Engineer: An arginine stands out at this site, on a loop just ahead of a helix lined with nonpolar side chains. The target is a bacterial DUF1844 domain-containing protein, and the binder is a nanobody.

Target sequence: MDAAVGDDSLRGAGRRPLDFSTFLISLGTSALVQLGEAPDPTTGGQMTADITGARQTIDLLGIIEEKTRGNLSESEDALLKNLLRDLRLRAIQGNRQEQ

Starting nanobody: QVQLVESGGGLVQAGDSLRLSCAASGRTSILRTMAWFRQAPGKEREFVAAIMSLGSYTYYADSVRGRFTISKDNAKNTVNLRMNSLKSEDTAIYYCAASPTYDVQTIDTEEGYNYWGQGTQVTVSS

Predicted structure:
Amino acid sequence: MDAAVGDDSLRGAGRRPLDFSTFLISLGTSALVQLGEAPDPTTGGQMTADITGARQTIDLLGIIEEKTRGNLSESEDALLKNLLRDLRLRAIQGNRQEQ
Amino acid sequence: QVQLVESGGGLVQAGDSLRLSCAASGRTSILRTMAWFRQAPGKEREFVAAIMSLGSYTYYADSVRGRFTISKDNAKNTVNLRMNSLKSEDTAIYYCAASPTYDVQTIDTEEGYNYWGQGTQVTVSS
């Protein structure tokens, strides 16, 4: 709800509030890490592929797009569409390399 | 082994526009987030704007939102900062920065960036 910016009692000290755009970016970067296209911060930058997991994460973004249709700001909608387009293309390329 | 080179700085009058460019070279394929910071005389370096390659997500400091636009030209490996309605308080050395990560929690911190340019001076006079 209407939590005031800068009220540490509601958000914990030092953390940036989560909003829909940052949530989408976090999910998209998880898919990129799973595609082997971005460094995994938990392994010191090593990249390993999990194409099946990446596809599942991309499908989740697709479900989010369907369930939020007509209820997003212009910037949120553009971000989600860009993310899905980018990730789906990369997943197709990764799937062909696994063959 | 990434090098960043800024250009486009100069002396302009308040209300003018200016476009900065940052050319990336070397192992540019690892770069995920690029940003602009600035440092005014006698002040600490502060965040201006960032762009992530994934989804073309952009993020701006409140002081420049609506006046500045960050964009990326993937064909040229350059990041641009179009600065409109410049004010005297925009006077600073502007630095290009880059990161191999997509970490939104550090997108506006110096610690979030691994590669830095040498800076370009922007001076806004009345």
């Amino acid at each position: 709800m209407d939590a005031a910016v800068g009220d540490d009692s509601l958000r914990g000290a030092g953390r940036r509030p989560l909003d829909f755009s940052t949530f989408l970016i976090s999910l998209g970067t998880s898919a990129l890490v799973q595609l082997g296209e971005a460094p995994d911060p938990t392994t010191g930058g090593q990249m390993t592929a999990d194409i099946t997991g990446a596809r599942q994460t991309i499908d989740l973004l697709g479900i989010i797009e369907e369930k939020t249709r007509g209820n997003l700001s212009e910037s949120e909608d553009a971000l989600l569409k860009n993310l899905l387009r980018d990730l789906r293309l990369r997943a197709i390329q990764g799937n062909r390399q696994e063959q | 082994q990434v090098q960043l080179v800024e250009s486009g700085g100069g002396l302009v009058q308040a209300g003018d526009s200016l476009r900065l460019s940052c050319a990336a070279s070397g192992r540019t394929s690892i770069l995920r987030t690029m940003a602009w910071f600035r440092q005014a005389p006698g002040k600490e370096r502060e965040f201006v704007a960032a762009i992530m390659s994934l989804g073309s997500y952009t993020y701006y400091a409140d002081s420049v939102r609506g006046r500045f636009t960050i964009s990326k030209d993937n064909a040229k490996n350059t990041v641009n900062l179009r600065m409109n309605s410049l004010k005297s308080e925009d006077t600073a050395i502007y630095y290009c920065a880059a990161s191999p990560t997509y970490d939104v929690q550090t997108i506006d911190t110096e610690e979030g960036y691994n590669y830095w340019g040498q800076g370009t001076q922007v001076t806004v006079s009345s």

Analyst: That is the target's Arg16, counting sequentially along each chain rather than by an antibody scheme. All structures and binding outcomes here are computed predictions, not laboratory measurements.

The nanobody's CDR3 hydrogen-bonds to Arg16 through Val104 and Gln105, while Val104 and Tyr102 lie along the target helix from Thr22 to Leu32. In CDR2, Met52, Leu54 and Tyr57 cover target Ile25, Gly28, Leu32, Leu79 and Leu83. In CDR1, Arg32 bonds to the backbone of target Glu37. This design is the parent until a candidate outscores it.

Engineer: What happens with R32K, G55D, Y59M and Y102E?

Analyst: The candidate scores far below the parent and has no reliable pose. In the parent, the binder's Gly55 backbone bonds to target Asn82 and Asp86, so an aspartate there may meet repulsion. Glutamate may also suit Tyr102's spot on target Thr29 and Leu32 poorly. With four replacements, the cause stays uncertain.

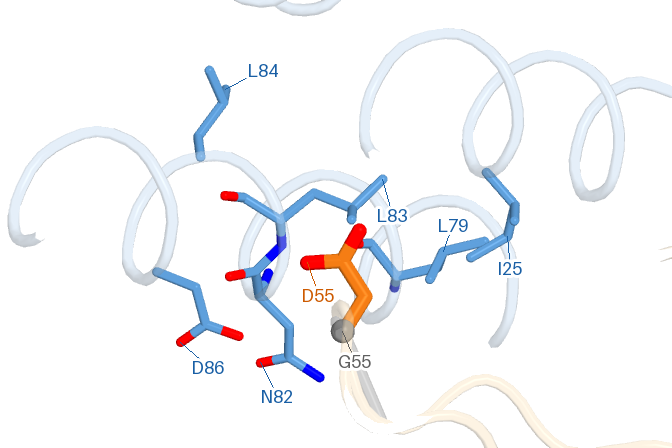
G55D is overlaid on the parent's pose near target Asn82, Leu83 and Asp86, with the old side chain gray, the new one orange and target residues blue. These views use one predicted model apiece and draw its polar contacts as dashes; some don't hold up in repeat predictions, and the text doesn't count them.

Engineer: And G55F with T109I?

Analyst: By the score, this pair is inferior. Phenylalanine adds a large ring where the binder had only backbone bonds, and Thr109 has no lasting target contact to lose. The candidate's placement is too uncertain to explain the drop.

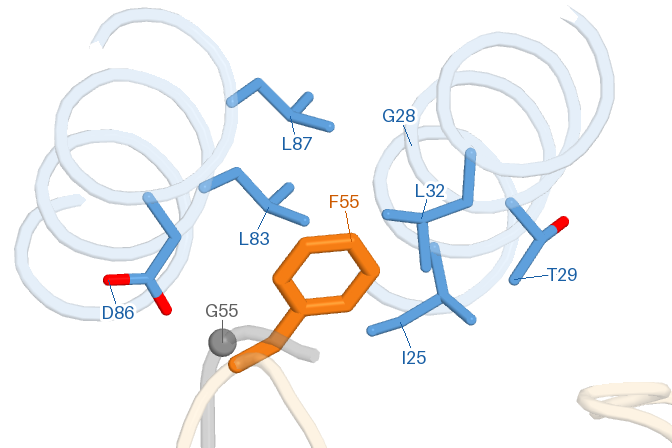
G55F is shown with target Ile25, Gly28, Leu32 and Leu83.

Engineer: How does T109I fare alongside D108N?

Analyst: It scores far below the parent, again without a dependable pose. The binder's Asp108 only grazes target Arg16. Removing a negative charge near an arginine might cost some attraction, but such thin contacts don't account for so large a fall.

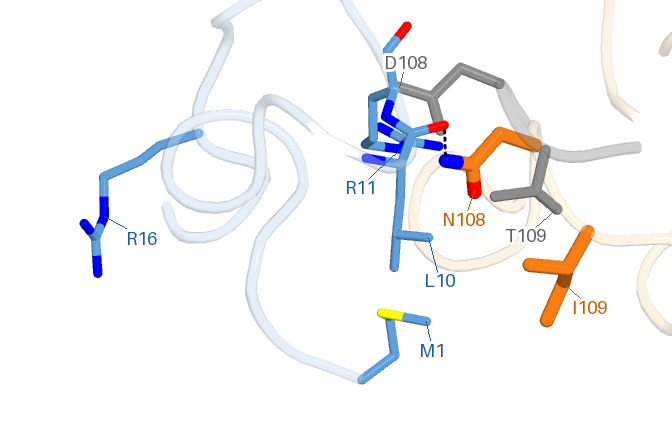
D108N and T109I appear with target Leu10, Arg11 and Arg16.

Engineer: What about Y59F and Y102I?

Analyst: They score about level with the parent, which stays. The binder's Phe59 rests against target Arg16, which the tyrosine only brushed. Ile102 keeps target Thr29 but no longer reaches Leu32. As the pose moves, binder Thr101 gains target Pro39 and binder Leu54 loses Leu32, so gains and losses may cancel.

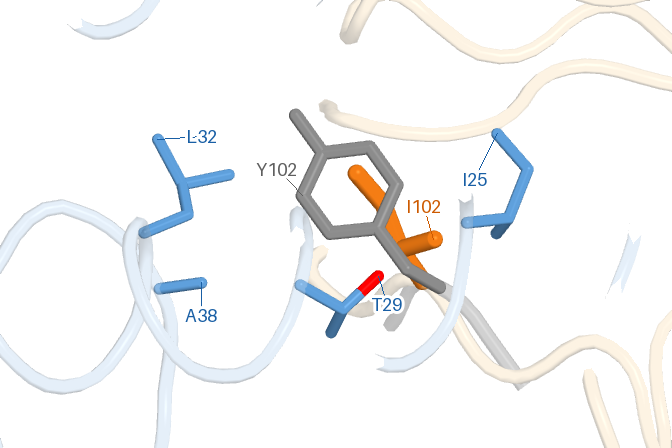
Y102I is shown with target Thr29, Leu32 and Ala38.

Engineer: Suppose G55F comes with L54V.

Analyst: That candidate scores above the parent and takes its place. The binder's Leu54 covered target Gly28, Leu32 and Leu83, while the shorter valine keeps only Leu32. Phe55 now spreads over all three, plus Ile25, Asp86 and Leu87, a largely nonpolar patch between two helices. The pose shifts, and binder Gln105 loses its bond to the Arg16 backbone.

Since G55F scored lower beside leucine, valine may be making room for the ring, although that earlier candidate also carried T109I.

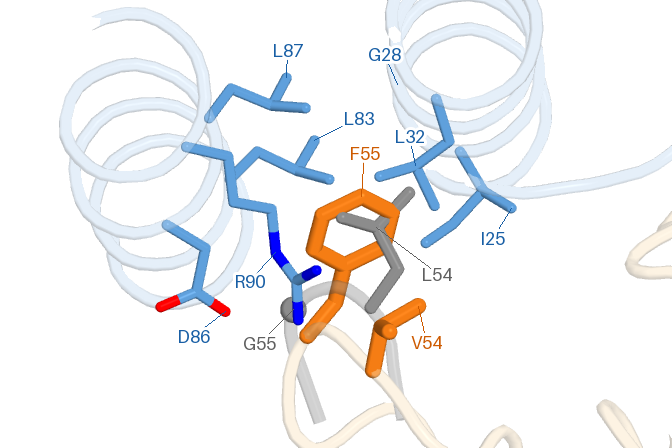
G55F and L54V are shown with target Ile25, Gly28, Leu32, Leu83 and Leu87.

Engineer: From there, what do R32K, F55M, Y102W and I107V do?

Analyst: Together they are far inferior by the score, and no trustworthy pose emerges. Methionine may fill the binder's Phe55 site less fully than a flat ring. Arg32's bond to target Glu37 and Tyr102's packing on the helix are also at stake, whereas Ile107 hardly meets the target.

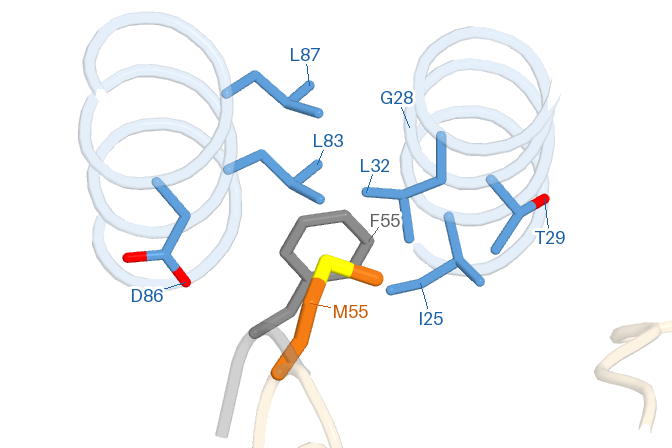
F55M is overlaid on the parent's pose among target Ile25, Gly28, Leu32 and Leu83.

Engineer: What is the outcome for Q105Y and G112A?

Analyst: The pair scores above the parent, and both replacements carry forward. The binder's Gln105 lay against target Arg15 and hydrogen-bonded to it. Tyr105 instead settles on Leu18, Thr22 and Ser26 and bonds to Ser26, a sensible use of a ring with a polar tip.

Elsewhere, binder Arg32 gains target Ala38 and Pro39, and Phe55 gains Thr29. Position 112 has no steady contact either way, so tyrosine is the likelier contributor, though it isn't tested alone.

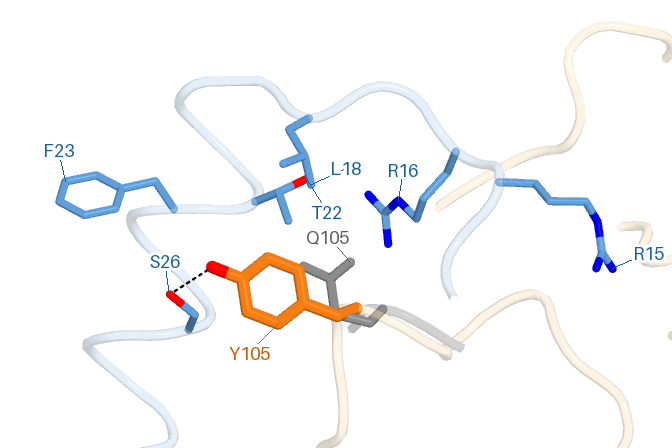
Q105Y is shown with target Arg15, Leu18, Thr22 and Ser26.

Engineer: And T101S, Y102R, D108N and T109I together?

Analyst: This candidate is superior by the score and becomes the parent, with all four retained. The binder's Arg102 gives up the tyrosine's contacts with target Thr29 and Ala38, but keeps Leu32 and forms a salt bridge with Glu37. In the shifted pose, binder Arg32 also pairs with Glu37, trading away its backbone bond there and its packing on Ala38 and Pro39. Binder Ser101 lets go of target Pro41, and binder Ile30 picks it up.

Asn108 swaps packing on target Arg16 for a bond to the Gly14 backbone, and Ile109, where threonine had no steady partner, lies on Gly14 and Arg15. Those two replacements scored far lower on the starting design, so their effect seems to depend on their surroundings.

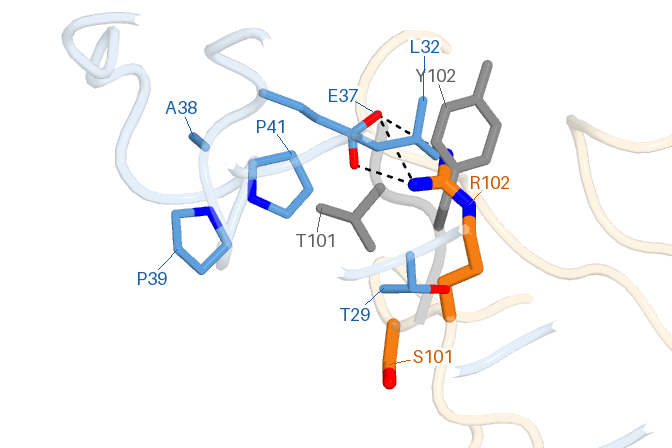
Y102R and T101S appear with target Leu32, Glu37 and Pro41.

Engineer: How do V54Y and Y105W compare?

Analyst: They score far below the parent. The binder's Tyr54 leans on target Leu32, which valine scarcely reached. Trp105 keeps target Leu18 and Thr22 and packs against Phe23 and Ser26, but lacks Tyr105's hydrogen bonds to Ser26 and the Arg16 backbone. The pose moves, loosening CDR1's hold on target Glu37, Ala38 and Pro41. The added bulk may displace more than it contributes.

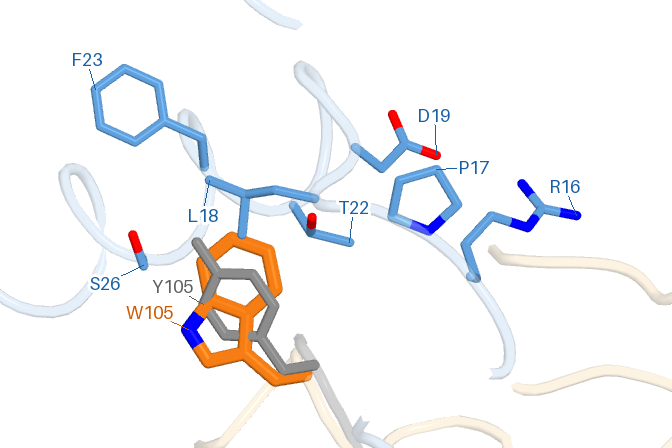
Y105W is shown with target Leu18, Thr22, Phe23 and Ser26.

Engineer: What of F55P, Y57R, V104L and Y105V?

Analyst: The score puts them far below the parent, with no convincing pose. Three binder rings that pack on the target disappear at once. Proline also lacks a backbone NH, which could matter because Phe55's backbone bonds to target Asp86. No single loss can be blamed.

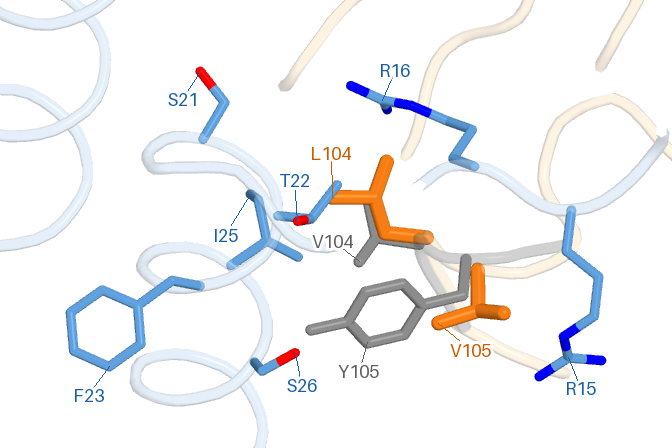
Y105V and V104L are overlaid on the parent's pose near target Thr22, Ile25 and Ser26.

Engineer: And Y57R paired with V104R?

Analyst: That is far inferior by the score, and its placement is unreliable. In the parent, both binder residues touch target Ile25, and Tyr57 also lies on Leu79 and bonds to Arg16. Two positive charges probably fit poorly on a nonpolar surface beside an arginine.

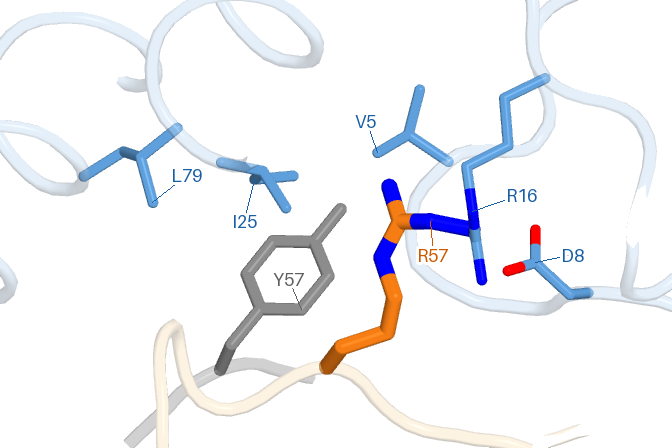
Y57R is shown with target Arg16, Ile25 and Leu79.

Engineer: Where do P100D and Y105A land?

Analyst: They score far below the parent and yield no credible pose. The binder's Pro100 sits against target Pro41 and Thr42, where aspartate offers little nonpolar surface. Alanine cannot span target Pro17, Leu18 and Thr22 or bond to Ser26 as Tyr105 does. Either loss could matter.

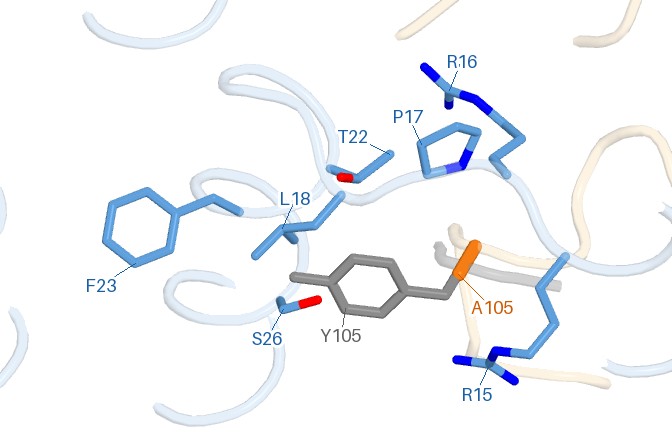
Y105A is shown with target Pro17, Leu18, Thr22 and Ser26.

Engineer: What about I30D, Y59R, P100L and R102Y?

Analyst: By the score, the set is inferior. The binder's Asp30 and Leu100 both lose touch with target Pro41. Tyr102 regains target Thr29 and Ala38, but its position's salt bridge with Glu37 disappears, as does binder Arg32's in the altered pose. Binder Arg59 moves from target Arg16 to Pro17 and pairs with Asp19, apparently too little compensation for the weakened grip from Glu37 to Thr42.

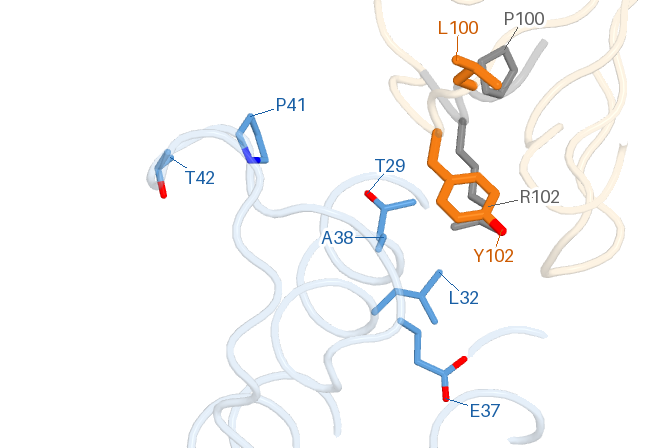
R102Y and P100L appear with target Leu32, Glu37, Pro41 and Thr42.

Engineer: How does V104L do with T106D?

Analyst: It scores far below the parent, and the pose is uncertain. The binder's Val104 nestles against target Thr22 and Ile25, where leucine may be too long. Thr106 only skims target Arg15, and a potentially attractive negative charge there brings no net benefit in this pairing.

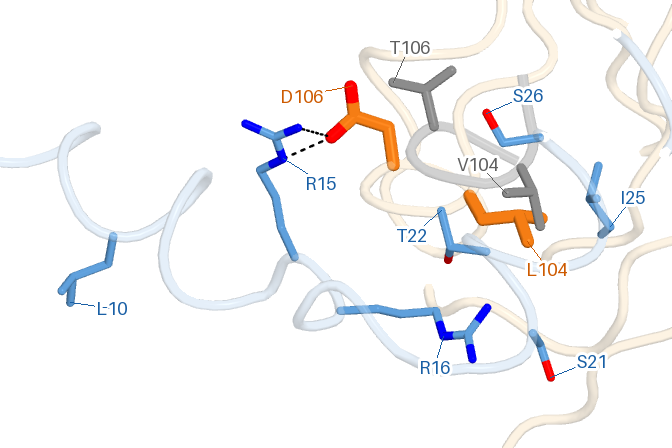
V104L and T106D are shown with target Arg15, Thr22 and Ile25.

Engineer: And R32P, F55W, Y105W and T106F?

Analyst: This combination is far inferior by the score and finds no dependable placement. Proline cannot supply binder Arg32's salt bridge to target Glu37 or its bonds to the Ala38 and Pro39 backbone. The tryptophans may also crowd sites that smaller rings already occupy.

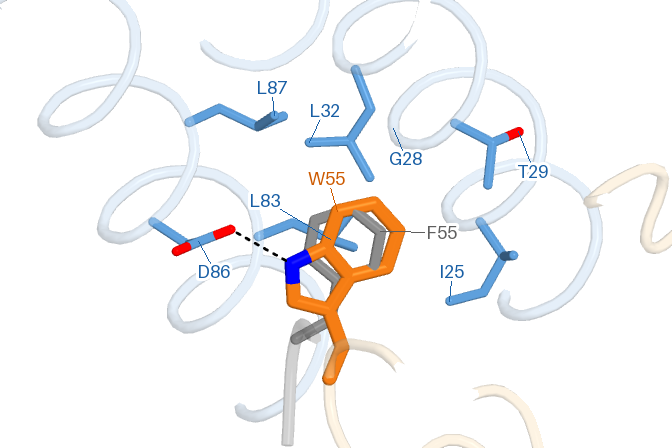
F55W is shown with target Ile25, Gly28, Leu32 and Leu83.

Engineer: What do V54A, S56N, R102P and V104M give?

Analyst: They score far below the parent, with no reliable pose. Proline removes binder Arg102's charge pairing with target Glu37 and may distort CDR3. Methionine lengthens the side chain facing target Thr22 and Ile25, and binder Ser56's contact with Asn82 is also exposed to change. The effects can't be separated.

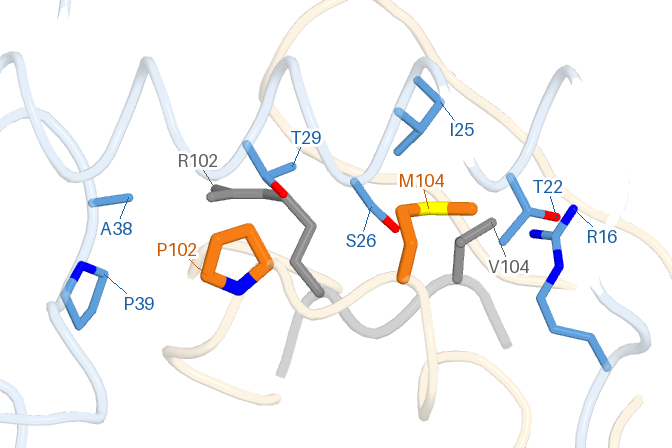
V104M and R102P appear with target Thr22, Ile25, Thr29 and Ala38.

Engineer: Which design is best overall?

Analyst: The one carrying L54V, G55F, T101S, Y102R, Q105Y, D108N, T109I and G112A. It scores far above the start, and its interface is predicted with confidence.

Final nanobody: QVQLVESGGGLVQAGDSLRLSCAASGRTSILRTMAWFRQAPGKEREFVAAIMSVFSYTYYADSVRGRFTISKDNAKNTVNLRMNSLKSEDTAIYYCAASPSRDVYTINIEEAYNYWGQGTQVTVSS

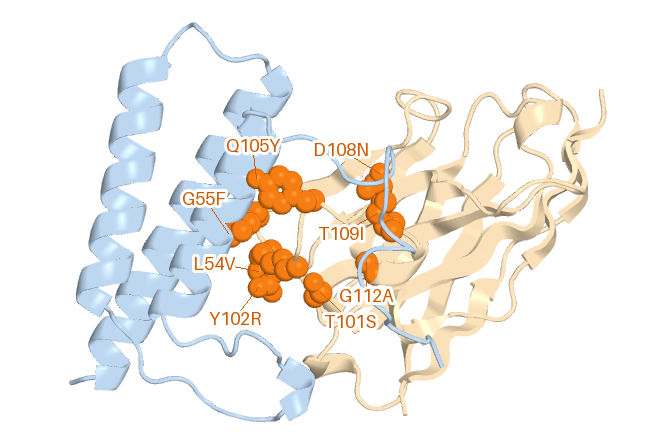
The whole final complex shows the target in pale blue and the binder in pale orange, with side chains that differ from the start as orange spheres.

Engineer: So what does this target want from a binder?

Analyst: The predictions favor phenylalanine at binder position 55, beside a small valine at 54, covering the nonpolar patch between the target's helices. They favor Met52, Tyr57 and a compact Val104 around target Ile25, and tyrosine at 105 to lie on Leu18 and Thr22 while bonding to Ser26. Arginines at binder positions 32 and 102 suit target Glu37, with binder Ile30 and Pro100 against Pro41. Binder Asn108 and Ile109 engage the loop ahead of Arg16, but are favored only in combination with other replacements.

Because replacements always come in groups, the cautions are inferences. The predictions argue against charge at binder positions 55, 57 and 104, longer side chains at 104, tryptophan or small residues at 105, and proline in place of the residues that anchor the interface.